# Antibody Fv variants against a bacterial bAvd-like domain-containing protein

Target protein: MLIVKKAYDFSKWLLLHTGKFPKSYRFSIAVRIENSILEFTELVAVANMRNVKRPLLEQADEVLTRLRILVRLSFDMKFISLNSYEFGSSQISELGKMLGGWIKKA

Starting Fv: VH: QVQLVQSGAEVKKPGASVKVSCKASGYNFISDTIHWVRQAPGQGLEWIGYINPLIGVPYYNQKFKNRVTMTRDTSTSTAYMELSRLRSEDTAVYYCAREEVPPGGVYDFMGIWGQGTTLTVSS VL: DIQMTQSPSSLSASVGDRVTITCKASQSVYYNSGNYLNWYQQKPGKAPKLLIYAASNLASGVPSRFSGSGSGTDFTLTISPVQAEDFATYYCQQLLKRPNTFGAGTKLELK

Predicted structure:
């Protein structure tokens, strides 16, 4: 499923970048980003296997909103570069479009 | 030693395609964005786009969007740029460059460059 | 697109001189408390080399005779004192907005 593959690929990219965050933020900002993308990926993967999907998809949408905020905060705190922020933001937006389309059909 | 080694010079006719390679060594290839930049004879630098080598997602300067394809092969640590429907004005030196960010910084720059690949497009 | 205008297009200097090169952006490149403006040096037949990033930060291994200043739309690269190895072409680059754009270059020649 395309959204699951895209989320998995994006999680690899995010983990690469959070691994470079200052040590003082590893148990706050970095961990929350990592948990958010992993949670998103799990929710959409499980939803693909369930008959009743909408509660999982709506939860995934809330997680994606949290992820967007945390990625912006990481840029504002200067933990990631402008180019990395623009890329991450665009990937979150693509996942959001895919998720929105899926919710409409569920 | 961090380096980017590009493929050799190419001579092409108008309407043909070219595929330039850029082999990375001395660092983790998938960790950093690869940019492509060209320089026509006697001219300045022009940005073509970049590719994120971890997930293979490119971004193209709109000037080239319909003619350029950027790919990579993670098993060989090699980035590729293919330019199609070549014109004489595509005659240039084509560079790949690794994006870098200083520790604790947010400001991207092209820190490591390949040696360049000369493309000549002539009838 | 943000256009980058460099001046002069060329200049002559002697070893030991102080040289100033300017770069003007058609729109501000200041964002999030920083300037997204780099300077590169290029010698004939060679790839560009980073000198300055974020308007004023010296890249690793670059001599302190190079310095950058400015903010927003107006930027300056200063070389003082000029050395024999500094005769080259210099480019500014903005990377706040895509497409990334370079100035047309300033050629520094031996007088």
């Amino acid at each position: 499923m395309l959204i699951v593959k895209k989320a998995y690929d994006f999680s690899k990219w995010l983990l690469l970048h959070t691994g470079k965050f200052p040590k003082s933020y590893r148990f706050s900002i970095a961990v929350r980003i990592e948990n958010s993308i992993l949670e998103f990926t799990e929710l959409v993967a499980v939803a693909n296997m369930r008959n009743v999907k909408r509660p999982l998809l709506e939860q995934a949408d809330e997680v994606l909103t949290r992820l967007r905020i945390l990625v912006r905060l990481s840029f504002d705190m200067k933990f990631i570069s402008l180019n990395s922020y623009e890329f991450g933001s665009s990937q979150i937006s693509e996942l959001g479009k895919m998720l929105g389309g899926w919710i409409k059909k569920a | 030693q961090v380096q980017l080694v590009q493929s050799g010079a190419e001579v092409k006719k108008p309407g043909a395609s070219v595929k330039v390679s850029c082999k990375a060594s001395g660092y983790n290839f998938i960790s950093d964005t690869i940019h492509w930049v060209r320089q026509a004879p006697g001219q300045g630098l022009e940005w073509i786009g970049y590719i994120n080598p971890l997930i293979g997602v490119p971004y193209y300067n709109q000037k080239f969007k319909n003619r350029v394809t950027m790919t990579r092969d993670t098993s060989t640590s090699t980035a590729y740029m293919e330019l199609s429907r070549l014109r004489s004005e595509d005659t240039a030196v084509y560079y790949c460059a690794r994006e870098e960010v200083p520790p604790g910084g947010v400001y991207d720059f092209m820190g490591i460059w390949g040696q360049g690949t000369t493309l000549t497009v002539s009838s | 697109d943000i256009q980058m205008t460099q001046s002069p297009s060329s200049l002559s200097a002697s070893v030991g001189d102080r040289v100033t090169i300017t770069c003007k952006a058609s729109q501000s490149v200041y964002y999030n408390s920083g300037n997204y403006l780099n300077w590169y040096q290029q010698k004939p037949g060679k790839a560009p080399k980073l000198l300055i990033y974020a308007a004023s930060n010296l890249a690793s291994g670059v001599p302190s005779r190079f310095s950058g200043s400015g903010s927003g739309t107006d930027f300056t690269l200063t070389i003082s004192p000029v050395q024999a190895e500094d005769f080259a072409t210099y480019y500014c680059q903005q990377l706040l907005k895509r497409p990334n754009t370079f100035g047309a270059g300033t050629k520094l020649e031996l007088k």

The site comprises a helical stretch of the target from D9 to K20 and a helix–loop–helix segment from R72 to Q91, whose loop spans K78 to S81. It mixes nonpolar side chains (W13, F75, L82, F87) with polar and charged ones (K78, S81, N83, E86).

All structures and outcomes here are computed, and none has been tested experimentally. Numbering is sequential along each chain and follows no antibody scheme. Each candidate is made from the incumbent, the best design so far, and compared with it.

## 1. Heavy-chain N52E

In CDR-H2, N52 rests against target F87. For N52E, predicted binding is far higher, and the candidate becomes the incumbent. Glutamate touches target W13 as well as F87, while light-chain N32 loses a hydrogen bond to the target F75 backbone. The longer reach, the charge or both may be responsible.

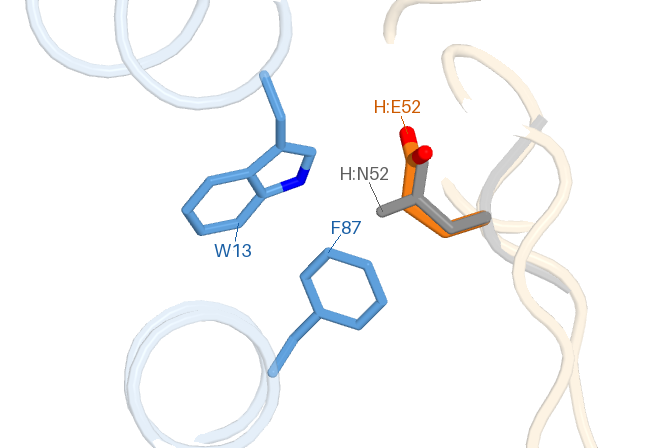
Heavy-chain N52E, with the old side chain gray, the new one orange, and target W13 and F87 blue. Each close-up shows one of several predicted models, with close polar atoms joined by dashes; the discussion ignores those that don't recur across predictions.

## 2. Heavy-chain E52Q

E52 lies against target W13 and F87. Given E52Q, the variant is expected to fall short of the incumbent in binding. Glutamine keeps both contacts, and heavy-chain S31 gains one with target L16. Since the shapes are similar, the carboxylate probably matters, although no charged partner is evident.

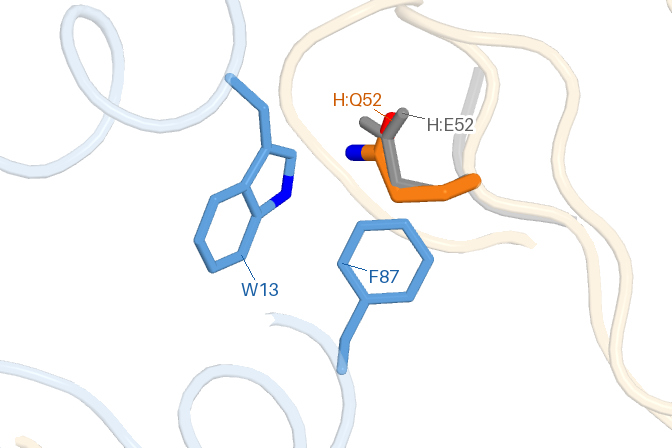
Heavy-chain E52Q beside target W13 and F87.

## 3. Light-chain A59Q

A59 in CDR-L2 has no lasting target contact. In the A59Q variant, predicted recognition is intact. Glutamine also stays clear of the target, which likely explains the tie. Ties leave the incumbent in place.

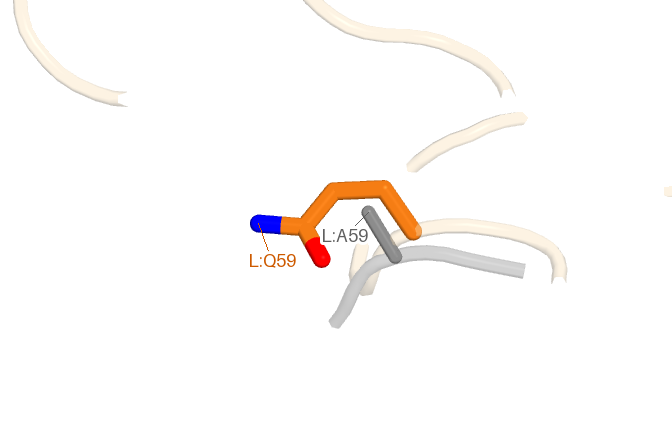
Light-chain A59Q, with no target residue close enough to draw.

## 4. Heavy-chain V57I

V57 in CDR-H2 leans on target F87. For V57I, modelled binding is steady. Isoleucine meets the same ring, and its extra carbon seems to add little.

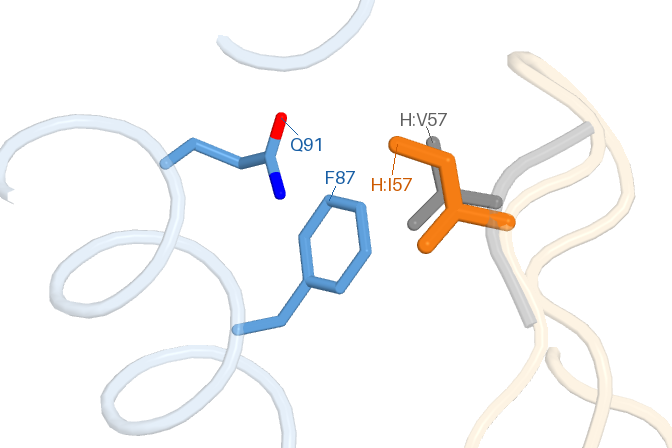
Heavy-chain V57I near target F87 and Q91.

## 5. Heavy-chain G104L

G104 in CDR-H3 makes no consistent target contact. Given G104L, the variant is expected to roughly equal the incumbent in binding. Leucine finds no partner either. Light-chain Y31 gains contact with target L82 and light-chain N32 a hydrogen bond to target D76, without evident benefit.

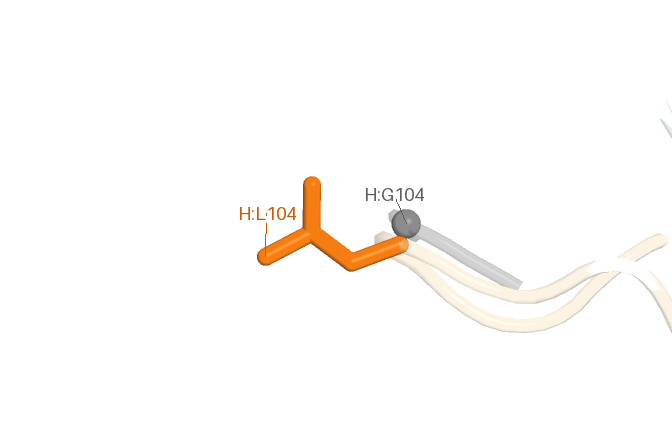
Heavy-chain G104L, with no target residue in drawing range.

## 6. Heavy-chain V106W

V106 in CDR-H3 sits against target F75, K78 and S81, and shares a backbone hydrogen bond with target L82. In the V106W variant, predicted recognition is about the same. Tryptophan retains only the K78 contact, and some packing elsewhere is lost. New hydrogen bonds may compensate, from heavy-chain G105 to the target S81 backbone and from light-chain N32 to the target F75 backbone.

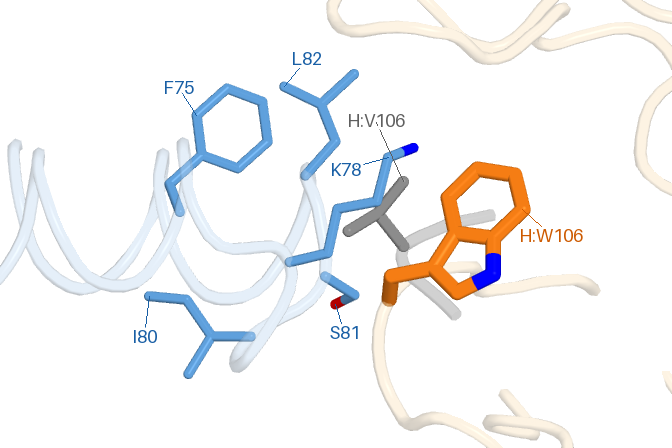
Heavy-chain V106W with target F75, K78, I80, S81 and L82.

## 7. Heavy-chain I30V

I30 in CDR-H1 only grazes target L16. For I30V, computed binding holds level. Valine makes the same marginal contact, so the missing carbon probably contributes little.

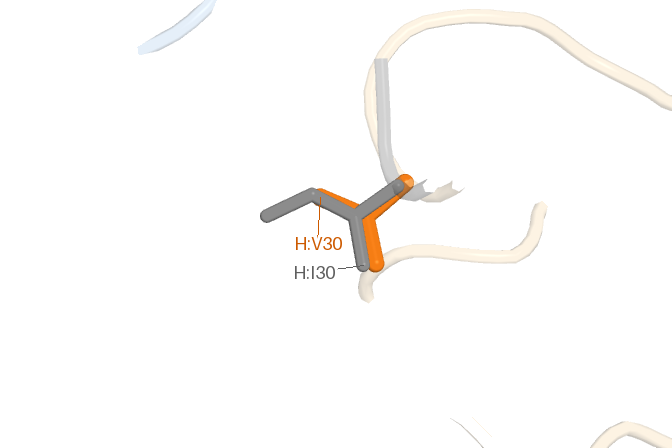
Heavy-chain I30V, with no target residue near enough to show.

## 8. Heavy-chain V106T

V106 contacts target F75, K78 and S81 and the L82 backbone. Given V106T, the variant is expected to bind about as well as the incumbent. Threonine preserves all these contacts, probably because it shares valine's branched shape. The light-chain contacts gained in candidate 5 also appear.

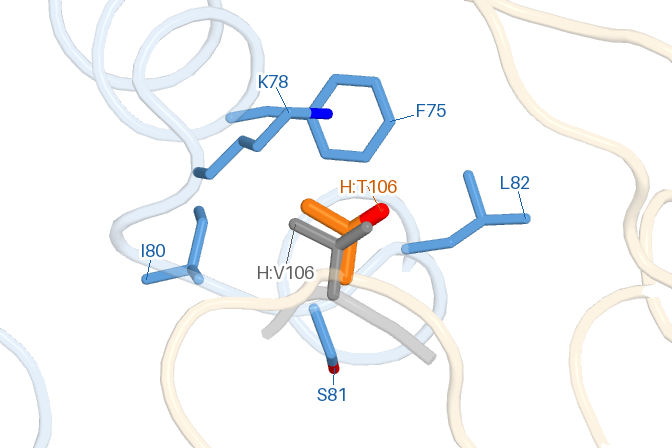
Heavy-chain V106T among target F75, K78, I80, S81 and L82.

## 9. Light-chain G34Y

G34 in CDR-L1 has no stable contact with the target. In the G34Y variant, predicted recognition is better, and the mutation joins heavy-chain N52E in the incumbent. Tyrosine reaches target K78, plausibly laying its ring along the lysine's hydrocarbon stem. Light-chain N32 also regains its hydrogen bond to the target F75 backbone, and light-chain R98 adds packing against target E86.

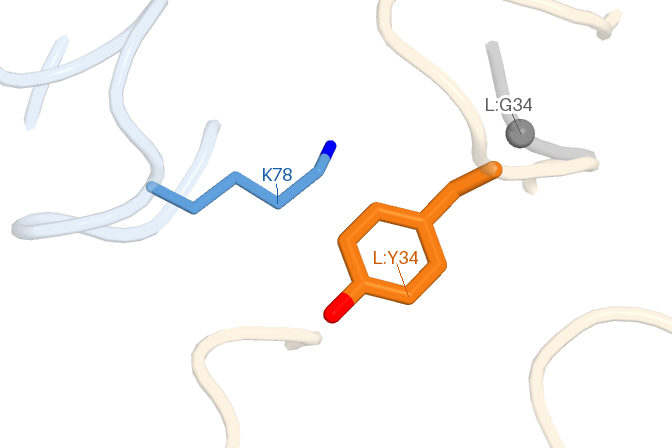
Light-chain G34Y beside target K78.

## 10. Heavy-chain S31T

S31 in CDR-H1 brushes target L16 and K20. For S31T, predicted binding is essentially unchanged. Threonine touches both just as lightly, suggesting that an added methyl cannot close the gap.

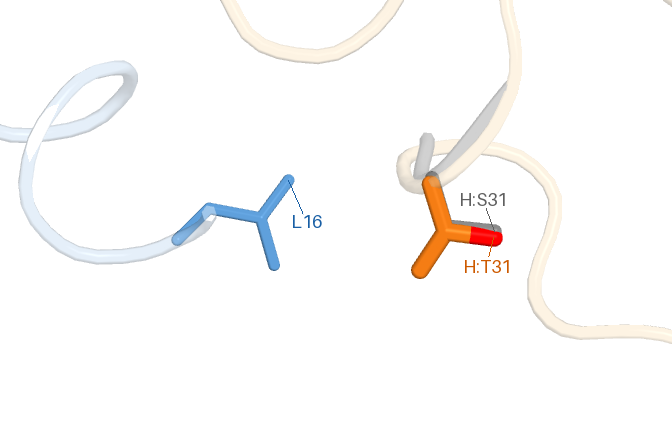
Heavy-chain S31T near target L16.

## 11. Heavy-chain E52M

E52 contacts the rings of target W13 and F87. Given E52M, the variant is expected to fall far short of the incumbent in binding. Methionine still meets both rings, but other heavy-chain contacts shift: Y50 loses target F87, I55 replaces L54 at target W13, and D108 loses its packing against target N83. As with glutamine, reach alone appears unable to replace the carboxylate.

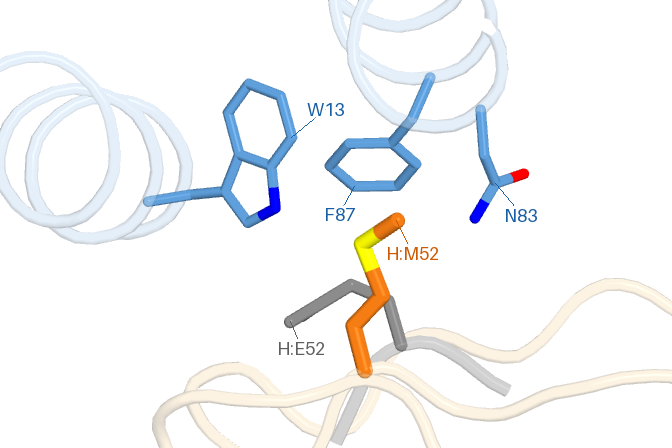
Heavy-chain E52M with target W13, N83 and F87.

## 12. Heavy-chain S31Y

S31 is only just within reach of target L16 and K20. In the S31Y variant, modelled recognition is intact. Tyrosine makes fuller contact with L16, but this edge of the site seems to offer little reward.

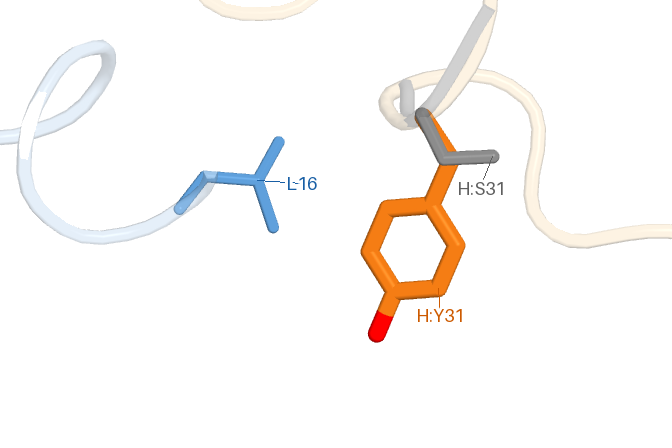
Heavy-chain S31Y beside target L16.

## 13. Heavy-chain V106D

In the current incumbent, V106 lies against target K78, I80 and S81. For V106D, predicted binding is lower. Aspartate keeps only K78 and forms no salt bridge with it. Light-chain Y31, N32 and Y34 lose interactions with target R72, F75 and K78, respectively. A charge here may be costly to bury and may unsettle CDR-L1.

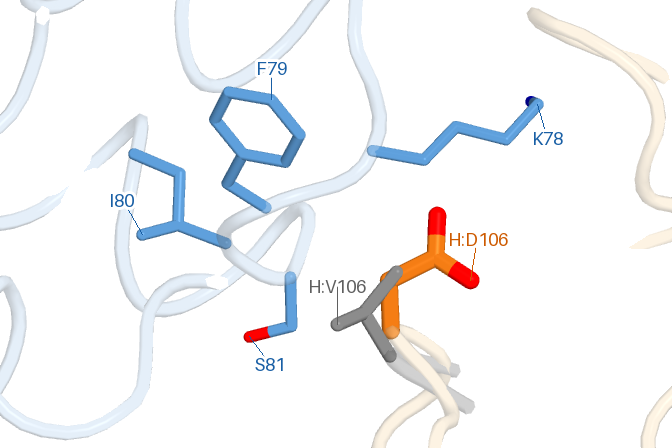
Heavy-chain V106D with target K78, F79, I80 and S81.

## 14. Heavy-chain T33S

T33 in CDR-H1 makes glancing contact with target N83. Given T33S, the variant is expected to roughly match the incumbent in binding. Serine loses that contact, which is probably too faint to matter here.

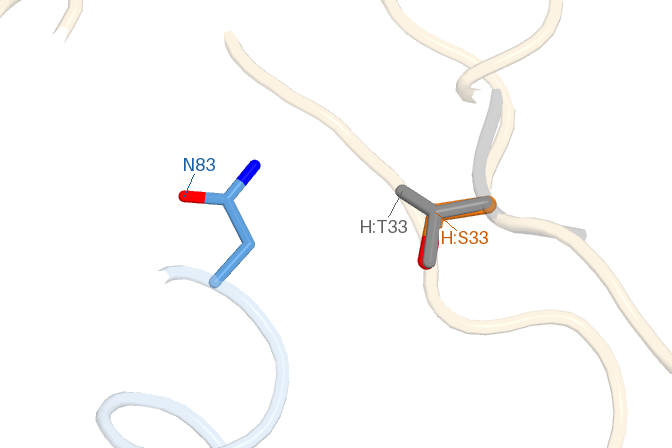
Heavy-chain T33S near target N83.

## 15. Heavy-chain V106Y

V106 nestles against target K78, I80 and S81. In the V106Y variant, predicted recognition is poorer. Tyrosine holds only K78, which also gains a hydrogen bond with light-chain S33. Lost loop packing may be the cost. Size alone cannot explain it, since tryptophan is tolerated in the earlier incumbent, where new backbone bonds form.

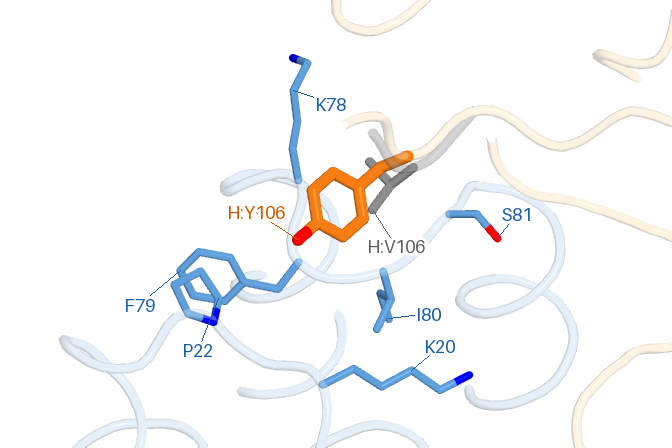
Heavy-chain V106Y with target K20, P22 and the K78–S81 loop.

## 16. Light-chain Y36M

Y36 in CDR-L1 presses against target L82. For Y36M, computed binding is far lower. Methionine still touches L82, and heavy-chain V106 adds target F79, so the contacts do not explain the drop. The rigid ring may provide support that a flexible chain cannot.

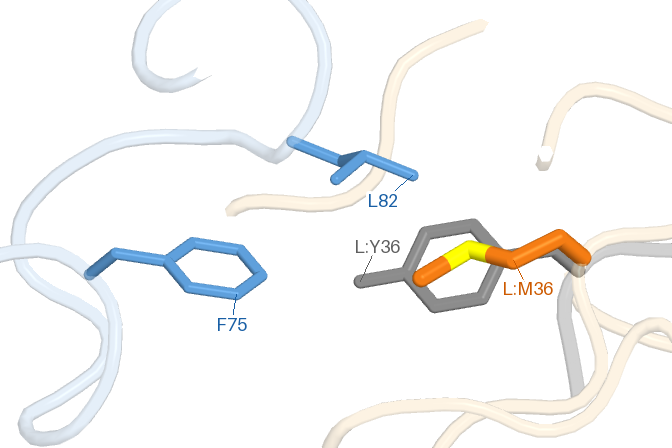
Light-chain Y36M near target F75 and L82.

## 17. Light-chain Y31L

Y31 in CDR-L1 hydrogen-bonds to target R72 and rests on target F75. Given Y31L, the variant is expected to bind on a par with the incumbent. Leucine keeps F75 but loses the bond, while light-chain S33 gains one to target K78. Nonpolar contact with F75 may be this position's main contribution.

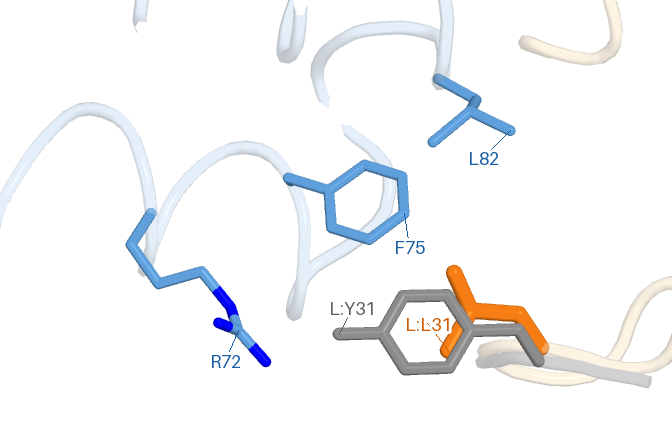
Light-chain Y31L with target R72, F75 and L82.

## 18. Heavy-chain E99L

E99 in CDR-H3 lies against target N83 and hydrogen-bonds to it. In the E99L variant, predicted recognition is better, making it the incumbent. Leucine keeps the packing, and heavy-chain T33 now hydrogen-bonds to N83, while light-chain R98 ceases to. The gain may come from removing a partly buried charge while N83 keeps a polar partner.

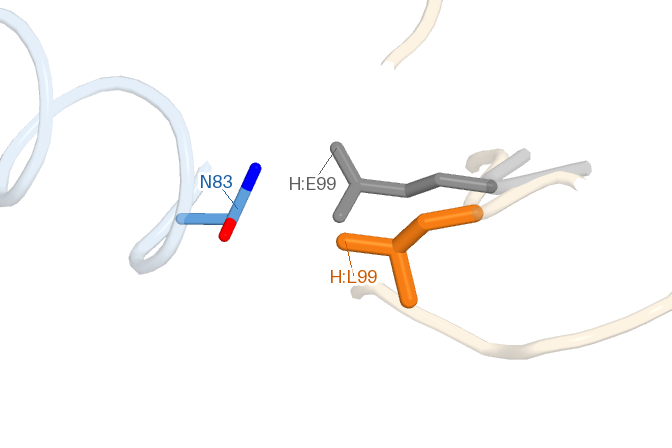
Heavy-chain E99L beside target N83.

## The final design

The best design carries heavy-chain N52E/E99L and light-chain G34Y. It is predicted to bind far better than the start, with a confidently modelled interface.

Final Fv: VH: QVQLVQSGAEVKKPGASVKVSCKASGYNFISDTIHWVRQAPGQGLEWIGYIEPLIGVPYYNQKFKNRVTMTRDTSTSTAYMELSRLRSEDTAVYYCARLEVPPGGVYDFMGIWGQGTTLTVSS VL: DIQMTQSPSSLSASVGDRVTITCKASQSVYYNSYNYLNWYQQKPGKAPKLLIYAASNLASGVPSRFSGSGSGTDFTLTISPVQAEDFATYYCQQLLKRPNTFGAGTKLELK

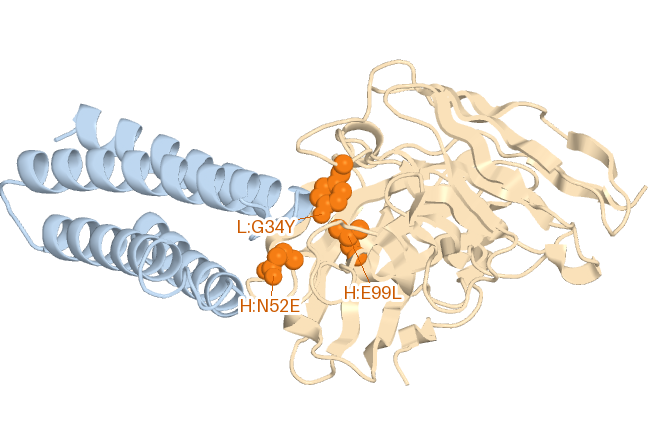
The final complex, with the target pale blue, the binder pale orange and side chains that differ from the start as orange spheres.

## What the predictions favor

Around target W13 and F87, the predictions favor glutamate at heavy-chain 52, accompanied by the aromatic and aliphatic side chains of heavy-chain Y50, L54, I55 and V57. At target N83 they favor leucine over glutamate at heavy-chain 99, with heavy-chain T33 and D108 supplying hydrogen bonds. Against the target K78–S81 loop, a small, branched, uncharged residue at heavy-chain 106 best preserves packing.

On the light chain, they favor tyrosine at 34 for target K78, tyrosine at 36 for target L82, and tyrosine or leucine at 31 for target F75. Light-chain N32 bonds to the target F75 backbone and light-chain R98 forms a salt bridge with target E86, though neither position is varied.

The substitutions to avoid are methionine, asparagine or glutamine at heavy-chain 52, aspartate or tyrosine at heavy-chain 106, and methionine at light-chain 36. The peripheral mutations at heavy-chain 30, 31 and 104 and light-chain 59 leave predicted binding about the same.